The target was an LTXXQ motif family protein from the Bacteroidota/Chlorobiota group.

Target sequence: MTTTIAIRTLVLAGIIAFGAAEMSAQQPVESRVRRVPVSQQHLQPTSVAPIAASAKSELKLTAQQSTKIAAMSNQVAALQAERTKLWSEYKAITARPDYSDDIAFAEAAPRMKRIVEINEQLAPIVARHKTEIATVLNPTQLSRVNTLAASAN

Starting minibinder sequence: MTASEYFKEHTKNKAERLKYYKEMKKIFQQPLDELDEDEDEDDEDAIKMRRMLKTVNKYLKEAEEEDDE

Here is the predicted structure of the unmutated complex.
């Protein structure tokens, strides 16, 4: 009993310490393992190119910038939107009062499978976008896009 | 329609069912392994994923015990 209580207390204190230790390295380096809620792990990786594309007038993108950002957005926008919709559907299914193991397996599981497939497709593209967007947008535009992305969630 | 009936209608043979169940097991097990000690009883999504794994393991075992078709 005492050992079990101490383990749970340590885990909670560890979560709080991670939040308080944001001054230096906020996440483990060795294993890309993230201490995030399970739900948030399924909505990463994400490119901000669609946000930049939809905000082109606000960002005052040049024609050349607009063309490049639109091309990048086209690579990810449909997949990212599909993932968001699938996650919303998954959460709604698992929240149903009649949720059962049969419903979980027949309806929830296929949606999670597709989300994981989308994440695997997005990973190399999003990694390239993180570098490419910085070469297309100036620092002011890039800062504004990141602000818009943060407010979107 | 039960989950078992659904998958039998959407797979052609035992091998396809086994492949599907093994993939589902991997999909739901991986996020739980990343929780490190898998000791967040209050994470509602993790609880539901553990229940999903039990169902998948049940169907995987049943399919593995089927004789050849």
């Amino acid at each position: 009993m005492t050992t079990t209580i101490a383990i749970r207390t340590l885990v909670l204190a560890g979560i709080i310490a991670f939040g308080a230790a944001e001054m230096s390295a906020q996440q483990p380096v060795e294993s890309r393992v993230r201490r995030v809620p399970v739900s948030q792990q399924h909505l990463q990786p994400t490119s901000v190119a669609p946000i930049a594309a939809s905000a082109k007038s606000e960002l005052k993108l040049t024609a050349q910038q607009s063309t490049k950002i639109a091309a990048m957005s086209n690579q990810v926008a449909a997949l990212q939107a599909e993932r968001t919709k699938l996650w919303s559907e998954y959460k709604a299914i698992t929240a149903r009062p009649d949720y059962s193991d049969d419903i979980a397996f027949a309806e929830a599981a296929p949606r999670m499978k597709r989300i994981v497939e989308i994440n695997e497709q997005l990973a190399p593209i999003v990694a390239r976008h993180k570098t490419e967007i910085a070469t297309v947008l100036n620092p002011t535009q890039l800062s504004r896009v990141n602000t818009l992305a943060a407010s979107a969630n | 329609m039960t989950a078992s009936e659904y998958f039998k209608e959407h797979t052609k043979n035992k091998a396809e069912r086994l492949k599907y169940y093994k993939e589902m097991k991997k999909i739901f097990q991986q996020p739980l392994d990343e929780l490190d000690e898998d000791e967040d009883e209050d994470d509602e999504d993790a609880i539901k994923m553990r229940r999903m794994l039990k169902t998948v393991n049940k169907y995987l075992k049943e399919a593995e015990e089927e004789d050849d078709e």

All structures and changes in binding were computed, not measured.

The binder was first modified through Y21F/N57T/K58R, and its predicted affinity held steady. R58, in helix 3, formed a salt bridge with target D101, but F21 lost the tyrosine's contact with target F105. Position 57 made no lasting contact in either form. Gain and loss may have cancelled, and the starting design remained the running best.

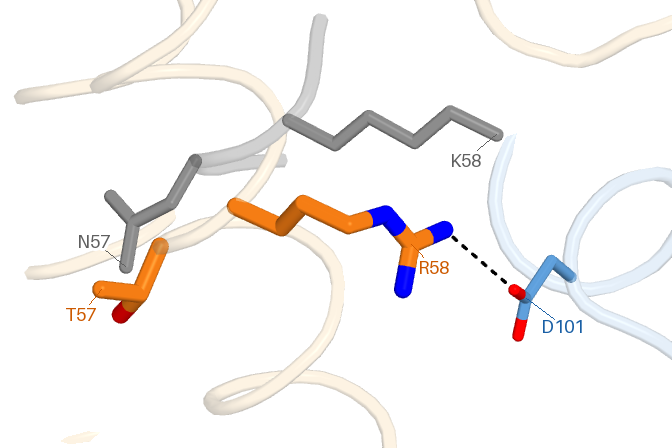
K58R and N57T are shown with target D101, with old side chains in gray, new ones in orange and target residues in blue. Dashes in these pictures mark polar contacts in a single prediction; only those that persist from model to model count as bonds in the text.

Under the F7Y/M24I/E34Q variant, interaction with the target was predicted to be strongly favored. In helix 1, Y7 reached target A106 as well as F105. In helix 2, I24 lay against target F105 and A109, where methionine had met A109 and K113, while Q34 only grazed target Q41. The binder shifted, and its Y20 hydrogen-bonded to the backbone of target F105. A better fit around that ring may explain the gain, though no substitution was isolated. This variant became the running best.

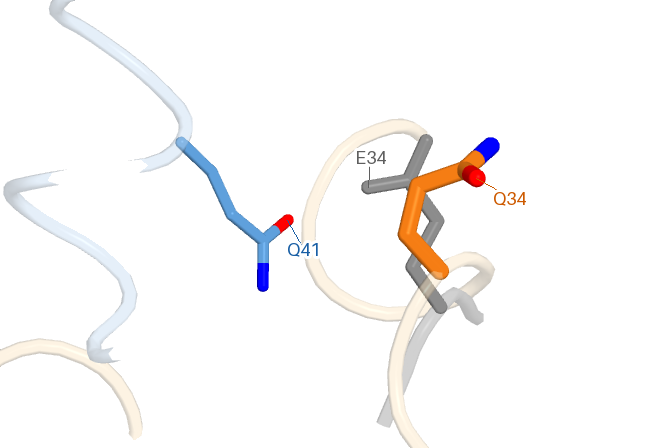
E34Q is shown with target Q41.

Taken together, A3Q/Y7S/I24K appeared to disfavor modelled binding heavily. S7 lost the tyrosine's contacts with target F105 and A106, and K24 kept target F105 but left A109. As the binder moved, Q3 traded target E107 and P110 for D102 and F105. Removing a ring and placing a charge beside a nonpolar patch were plausible costs.

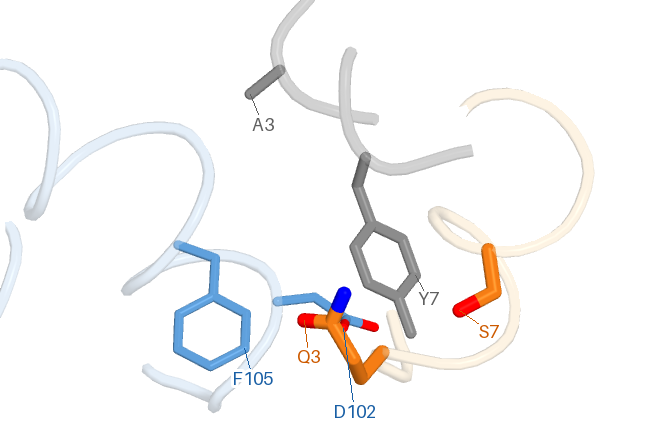
A3Q and Y7S are shown with target D102 and F105, the old binder overlaid on the new pose.

Carrying Y7K/E23D/I24L, the binder was predicted to bind worse than the running best. L24 preserved the isoleucine's contacts, but K7 merely brushed target F105. D23, a methylene shorter than glutamate, lost both the packing and the salt bridge with target K113. The contacts pointed to positions 7 and 23 without separating them.

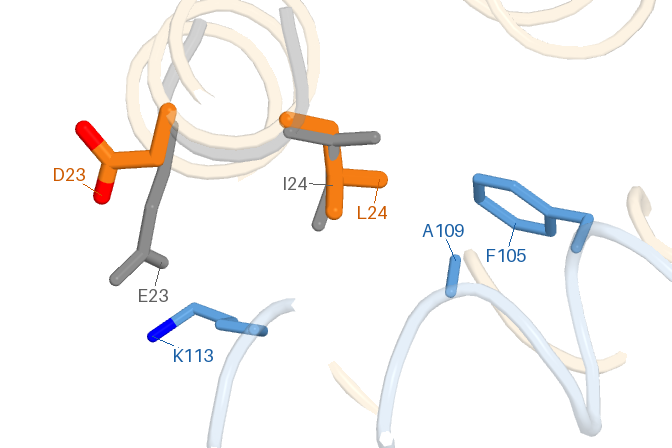
I24L and E23D are shown with target F105, A109 and K113, the old binder overlaid on the new pose.

Y7I alone modified the binder, and its computed affinity stayed about level. Isoleucine kept target F105 and gave up A106, while binder A3 gained contact with target F105 and binder Y20 lost it. A sizeable nonpolar side chain therefore seemed sufficient at position 7, even without a ring. Y7 was retained.

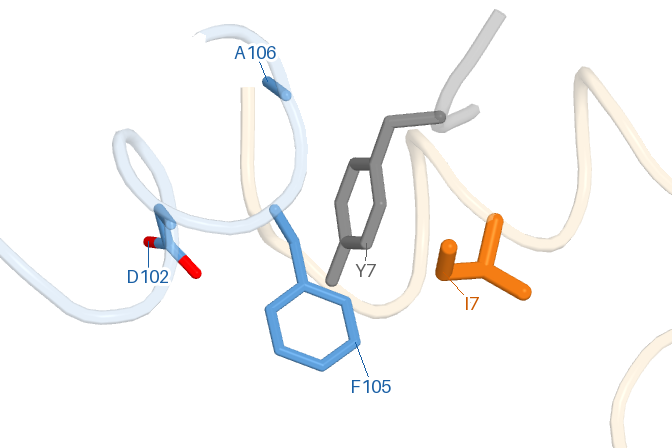
Y7I is shown with target D102, F105 and A106.

Under the P31W variant, the predicted interaction was essentially unaffected. The helix 2 proline had rested on target H42, and tryptophan extended to target Q41, M112, I115 and V116 as well, in a shifted pose. The contacts did not explain why this broader coverage brought no benefit. Proline stayed.

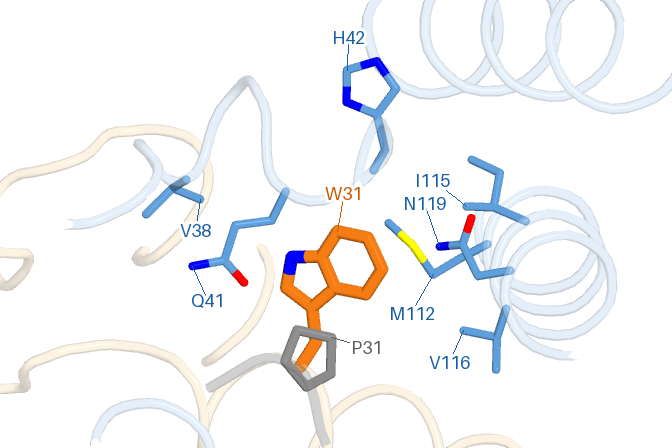
P31W is shown among target residues including Q41, H42, M112, I115 and V116.

Taken as a set, A3E/E23D/F28M appeared to weaken predicted binding greatly. The variant could not be placed reliably on the target, so only the old contacts offered clues. Binder A3 had lain against target E107 and P110, where glutamate might meet charge repulsion. Binder E23 had paired with target K113, and binder F28 had covered target Y90, A109 and M112. Disturbing any of these could have contributed.

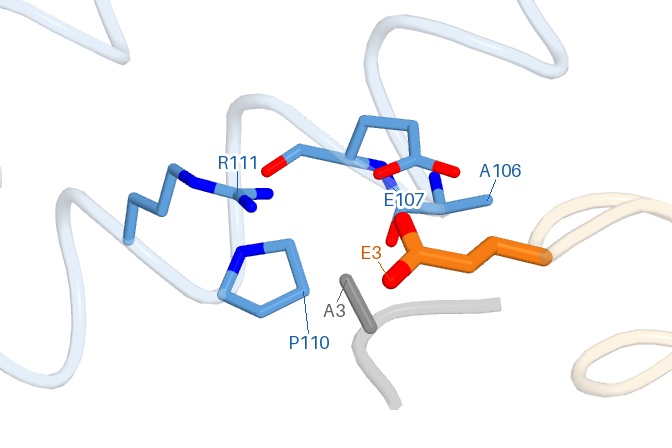
A3E is shown with target A106, E107, P110 and R111, the variant overlaid on the earlier design's pose.

Carrying L35F/K48F/V56A, the binder was expected to bind better than the running best. In helix 3, K48 had touched and hydrogen-bonded to target T94, whereas F48 lay against target Y90, T94, A104 and A108. That aromatic ring and those methyl groups plausibly suited phenylalanine better than a charged side chain. In the loop, F35 settled on target V38, which leucine had only skimmed, and A56 maintained contact with target F105. The pose shifted, and all three substitutions were carried forward.

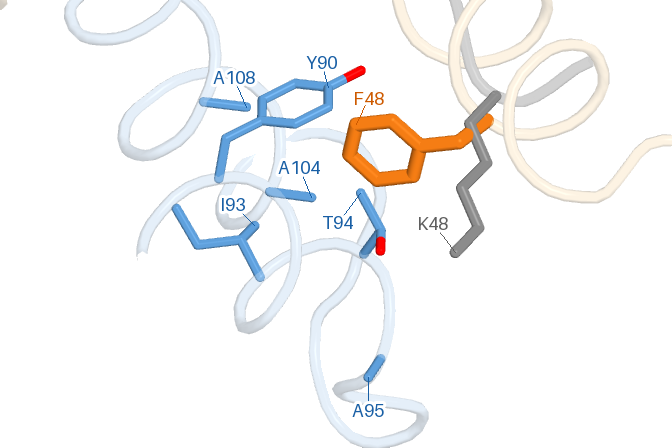
K48F is shown among target residues including Y90, T94, A104 and A108.

When the binder was modified through F48D, its predicted affinity fell sharply. Aspartate left the site formed by target Y90, T94, A104 and A108 and hydrogen-bonded to target Y99 instead. The binder moved, and its helix 2 lost contacts with target A109, K113 and V116. This single substitution suggested that F48 was an anchor, in a site too nonpolar to repay stripping water from a carboxylate.

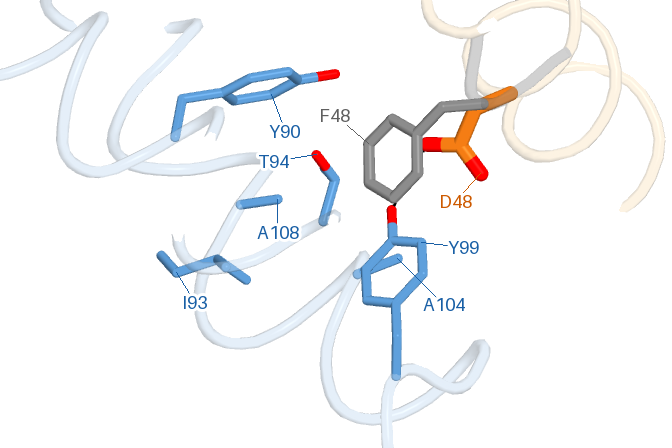
F48D is shown among target residues including Y90, T94, Y99, A104 and A108.

Under the E39D variant, the computed interaction was little changed. Although the pose shifted, neither acid at this loop position held a stable target contact, so shortening the side chain presumably cost little. E39 was kept.

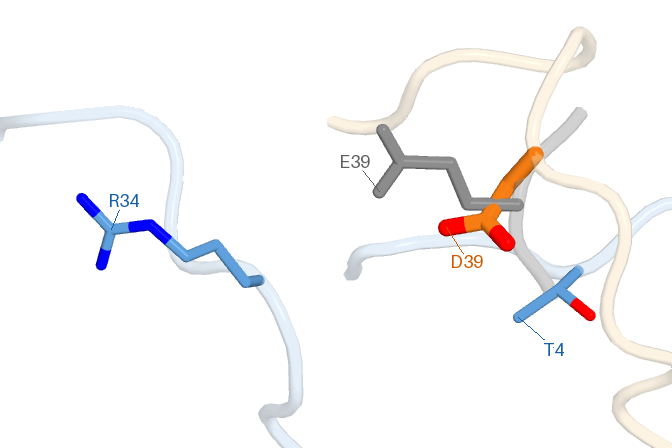
E39D is shown with target T4 and R34.

Taken on its own, K58R appeared to favor predicted binding. Lysine already formed a salt bridge with target D102, and arginine kept that partner. Its guanidinium group may pair better with a carboxylate, but the contacts showed no difference. The same substitution had bridged to target D101 in the neutral Y21F/N57T/K58R variant, so its value may depend on the pose and the accompanying residues. R58 joined the running best.

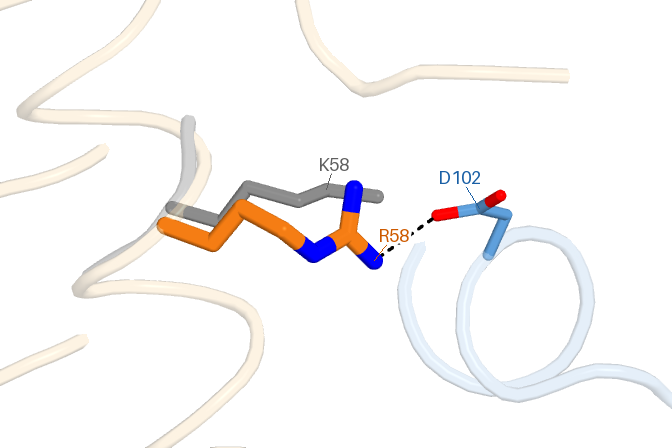
K58R is shown with target D102.

Carrying I27L/D40Q/A46L, the binder was predicted to bind far worse than the running best. L27 kept target K113 and V116 but lost M112, and neutral Q40 gave up the loop's salt bridge with target R35. L46 newly reached target V38, while the binder shifted and its D45 parted from target K91. Lost charge pairs, altered branching at position 27 and added bulk at position 46 were all possible causes.

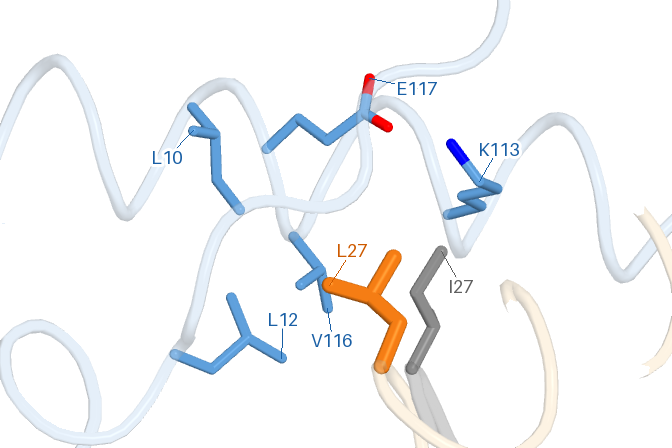
I27L is shown among target residues including K113, V116 and E117, the old binder overlaid on the new pose.

With the binder modified through M49N, modelled affinity held steady. The helix 3 methionine had packed against target V38 and H42, whereas asparagine hydrogen-bonded to target Y90. Binder P31 and D43 picked up contacts with target V38, perhaps compensating for the lost packing. M49 remained.

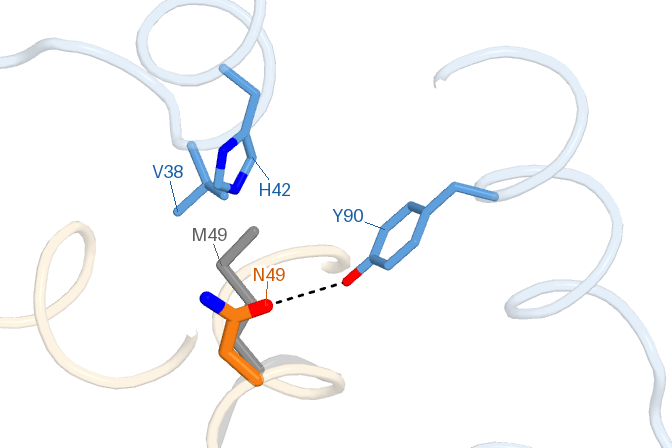
M49N is shown with target V38, H42 and Y90, the old binder overlaid on the new pose.

Under the S4T/P31W/M49N variant, interaction was predicted to be about the same. W31 added target Q41 and M112 to the proline's H42 contact, but N49 gave up the methionine's packing and scarcely reached target Y90. T4 made only glancing contact with target E107. As before, a larger footprint at position 31 came with no net gain, and the running best stood.

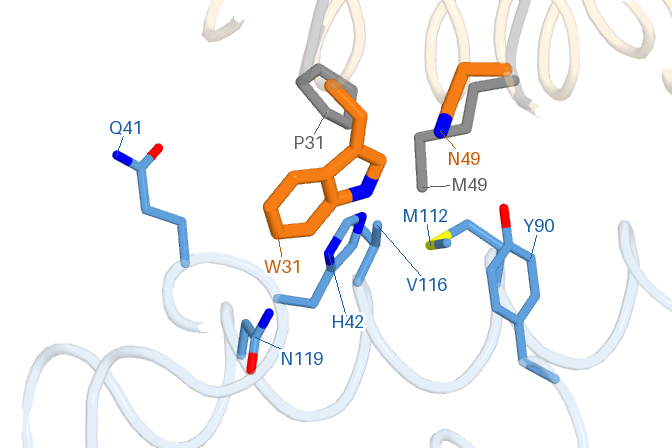
P31W and M49N are shown among target residues including Q41, H42, Y90 and M112, the old binder overlaid on the new pose.

Taken together, T2H/Q34S/E39N appeared neutral for computed binding. H2 gained a hydrogen bond to target D102, and position 34 remained peripheral. E39, which in the running best now bridged to target R35, gave way to an asparagine lying against target I5. These exchanges may have balanced or simply mattered little, and none was adopted.

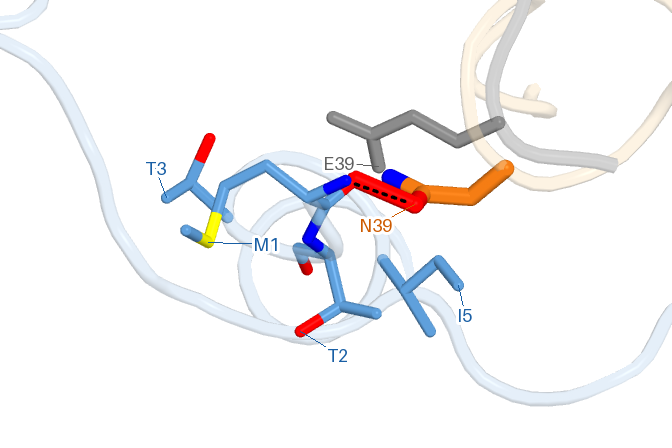
E39N is shown with target M1, T2, T3 and I5, the old binder overlaid on the new pose.

Carrying P31G/F35L/A46Q, the binder was expected to bind much worse than the running best. G31 lost target H42 and L35 lost target V38, while position 46 had no lasting contact before or after. In the altered pose, binder I27, D45 and F48 also lost target M112, K91 and T94, respectively. Reduced packing and glycine's flexibility may have loosened the interface beyond the substituted sites.

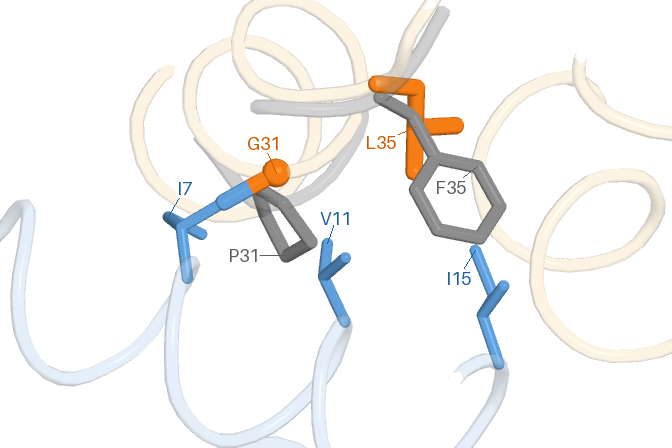
F35L and P31G are shown with target I7, V11 and I15, the old binder overlaid on the new pose.

The binder was modified through F28Y, and its predicted affinity fell. Tyrosine still met target Y90 and M112 but no longer A109, and the binder shifted. Since only a hydroxyl had been added, this largely nonpolar site probably lacked either room or a hydrogen-bond partner for it. F28 was retained.

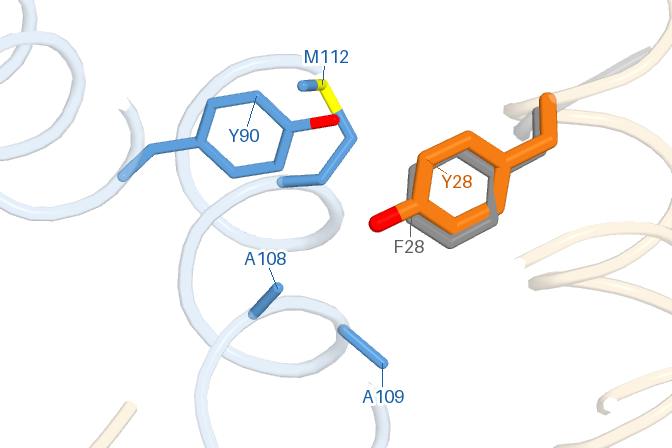
F28Y is shown with target Y90, A108, A109 and M112.

The best design overall carried F7Y/M24I/E34Q/L35F/K48F/V56A/K58R. It was predicted to bind far better than the starting design, with a confidently modelled interface.

Final sequence: MTASEYYKEHTKNKAERLKYYKEIKKIFQQPLDQFDEDEDEDDEDAIFMRRMLKTANRYLKEAEEEDDE

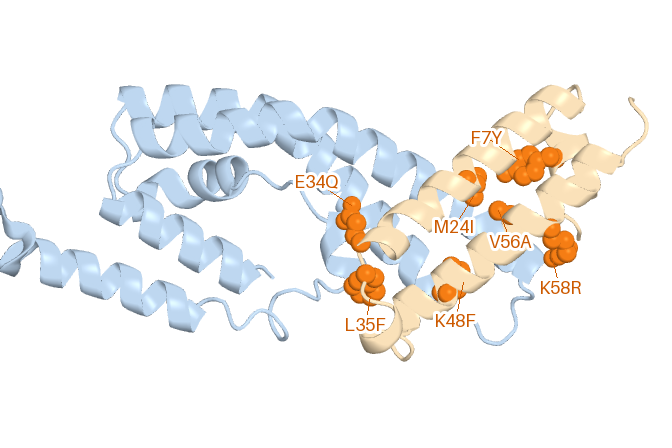
The final complex is shown with the target in pale blue, the binder in pale orange and side chains that differ from the start as orange spheres.

The predictions favored a nonpolar core built from binder helices 2 and 3. The clearest preferences were for phenylalanine at position 48, against target Y90, T94, A104 and A108, and at position 28, against target Y90, A109 and M112. Binder I24 and I27 lined the target helix from F105 to V116, and binder M52, T55, A56 and Y59 surrounded target F105. Binder P31 and F35 covered target H42 and V38. Support for the particular choices at positions 24, 27 and 35 came only from combined substitutions.

Around that core, the predictions favored complementary charges, most directly arginine at position 58 for target D102. Binder E23, D40 and D45 paired with target K113, R35 and K91, respectively, though none was tested alone. Binder position 7 tolerated isoleucine, 31 tryptophan, 39 aspartate and 49 asparagine, all without gain. The predictions argued against aspartate at 48 and tyrosine at 28 and, less certainly, against serine or lysine at 7, a shorter acid at 23, lysine at 24 and glycine at 31.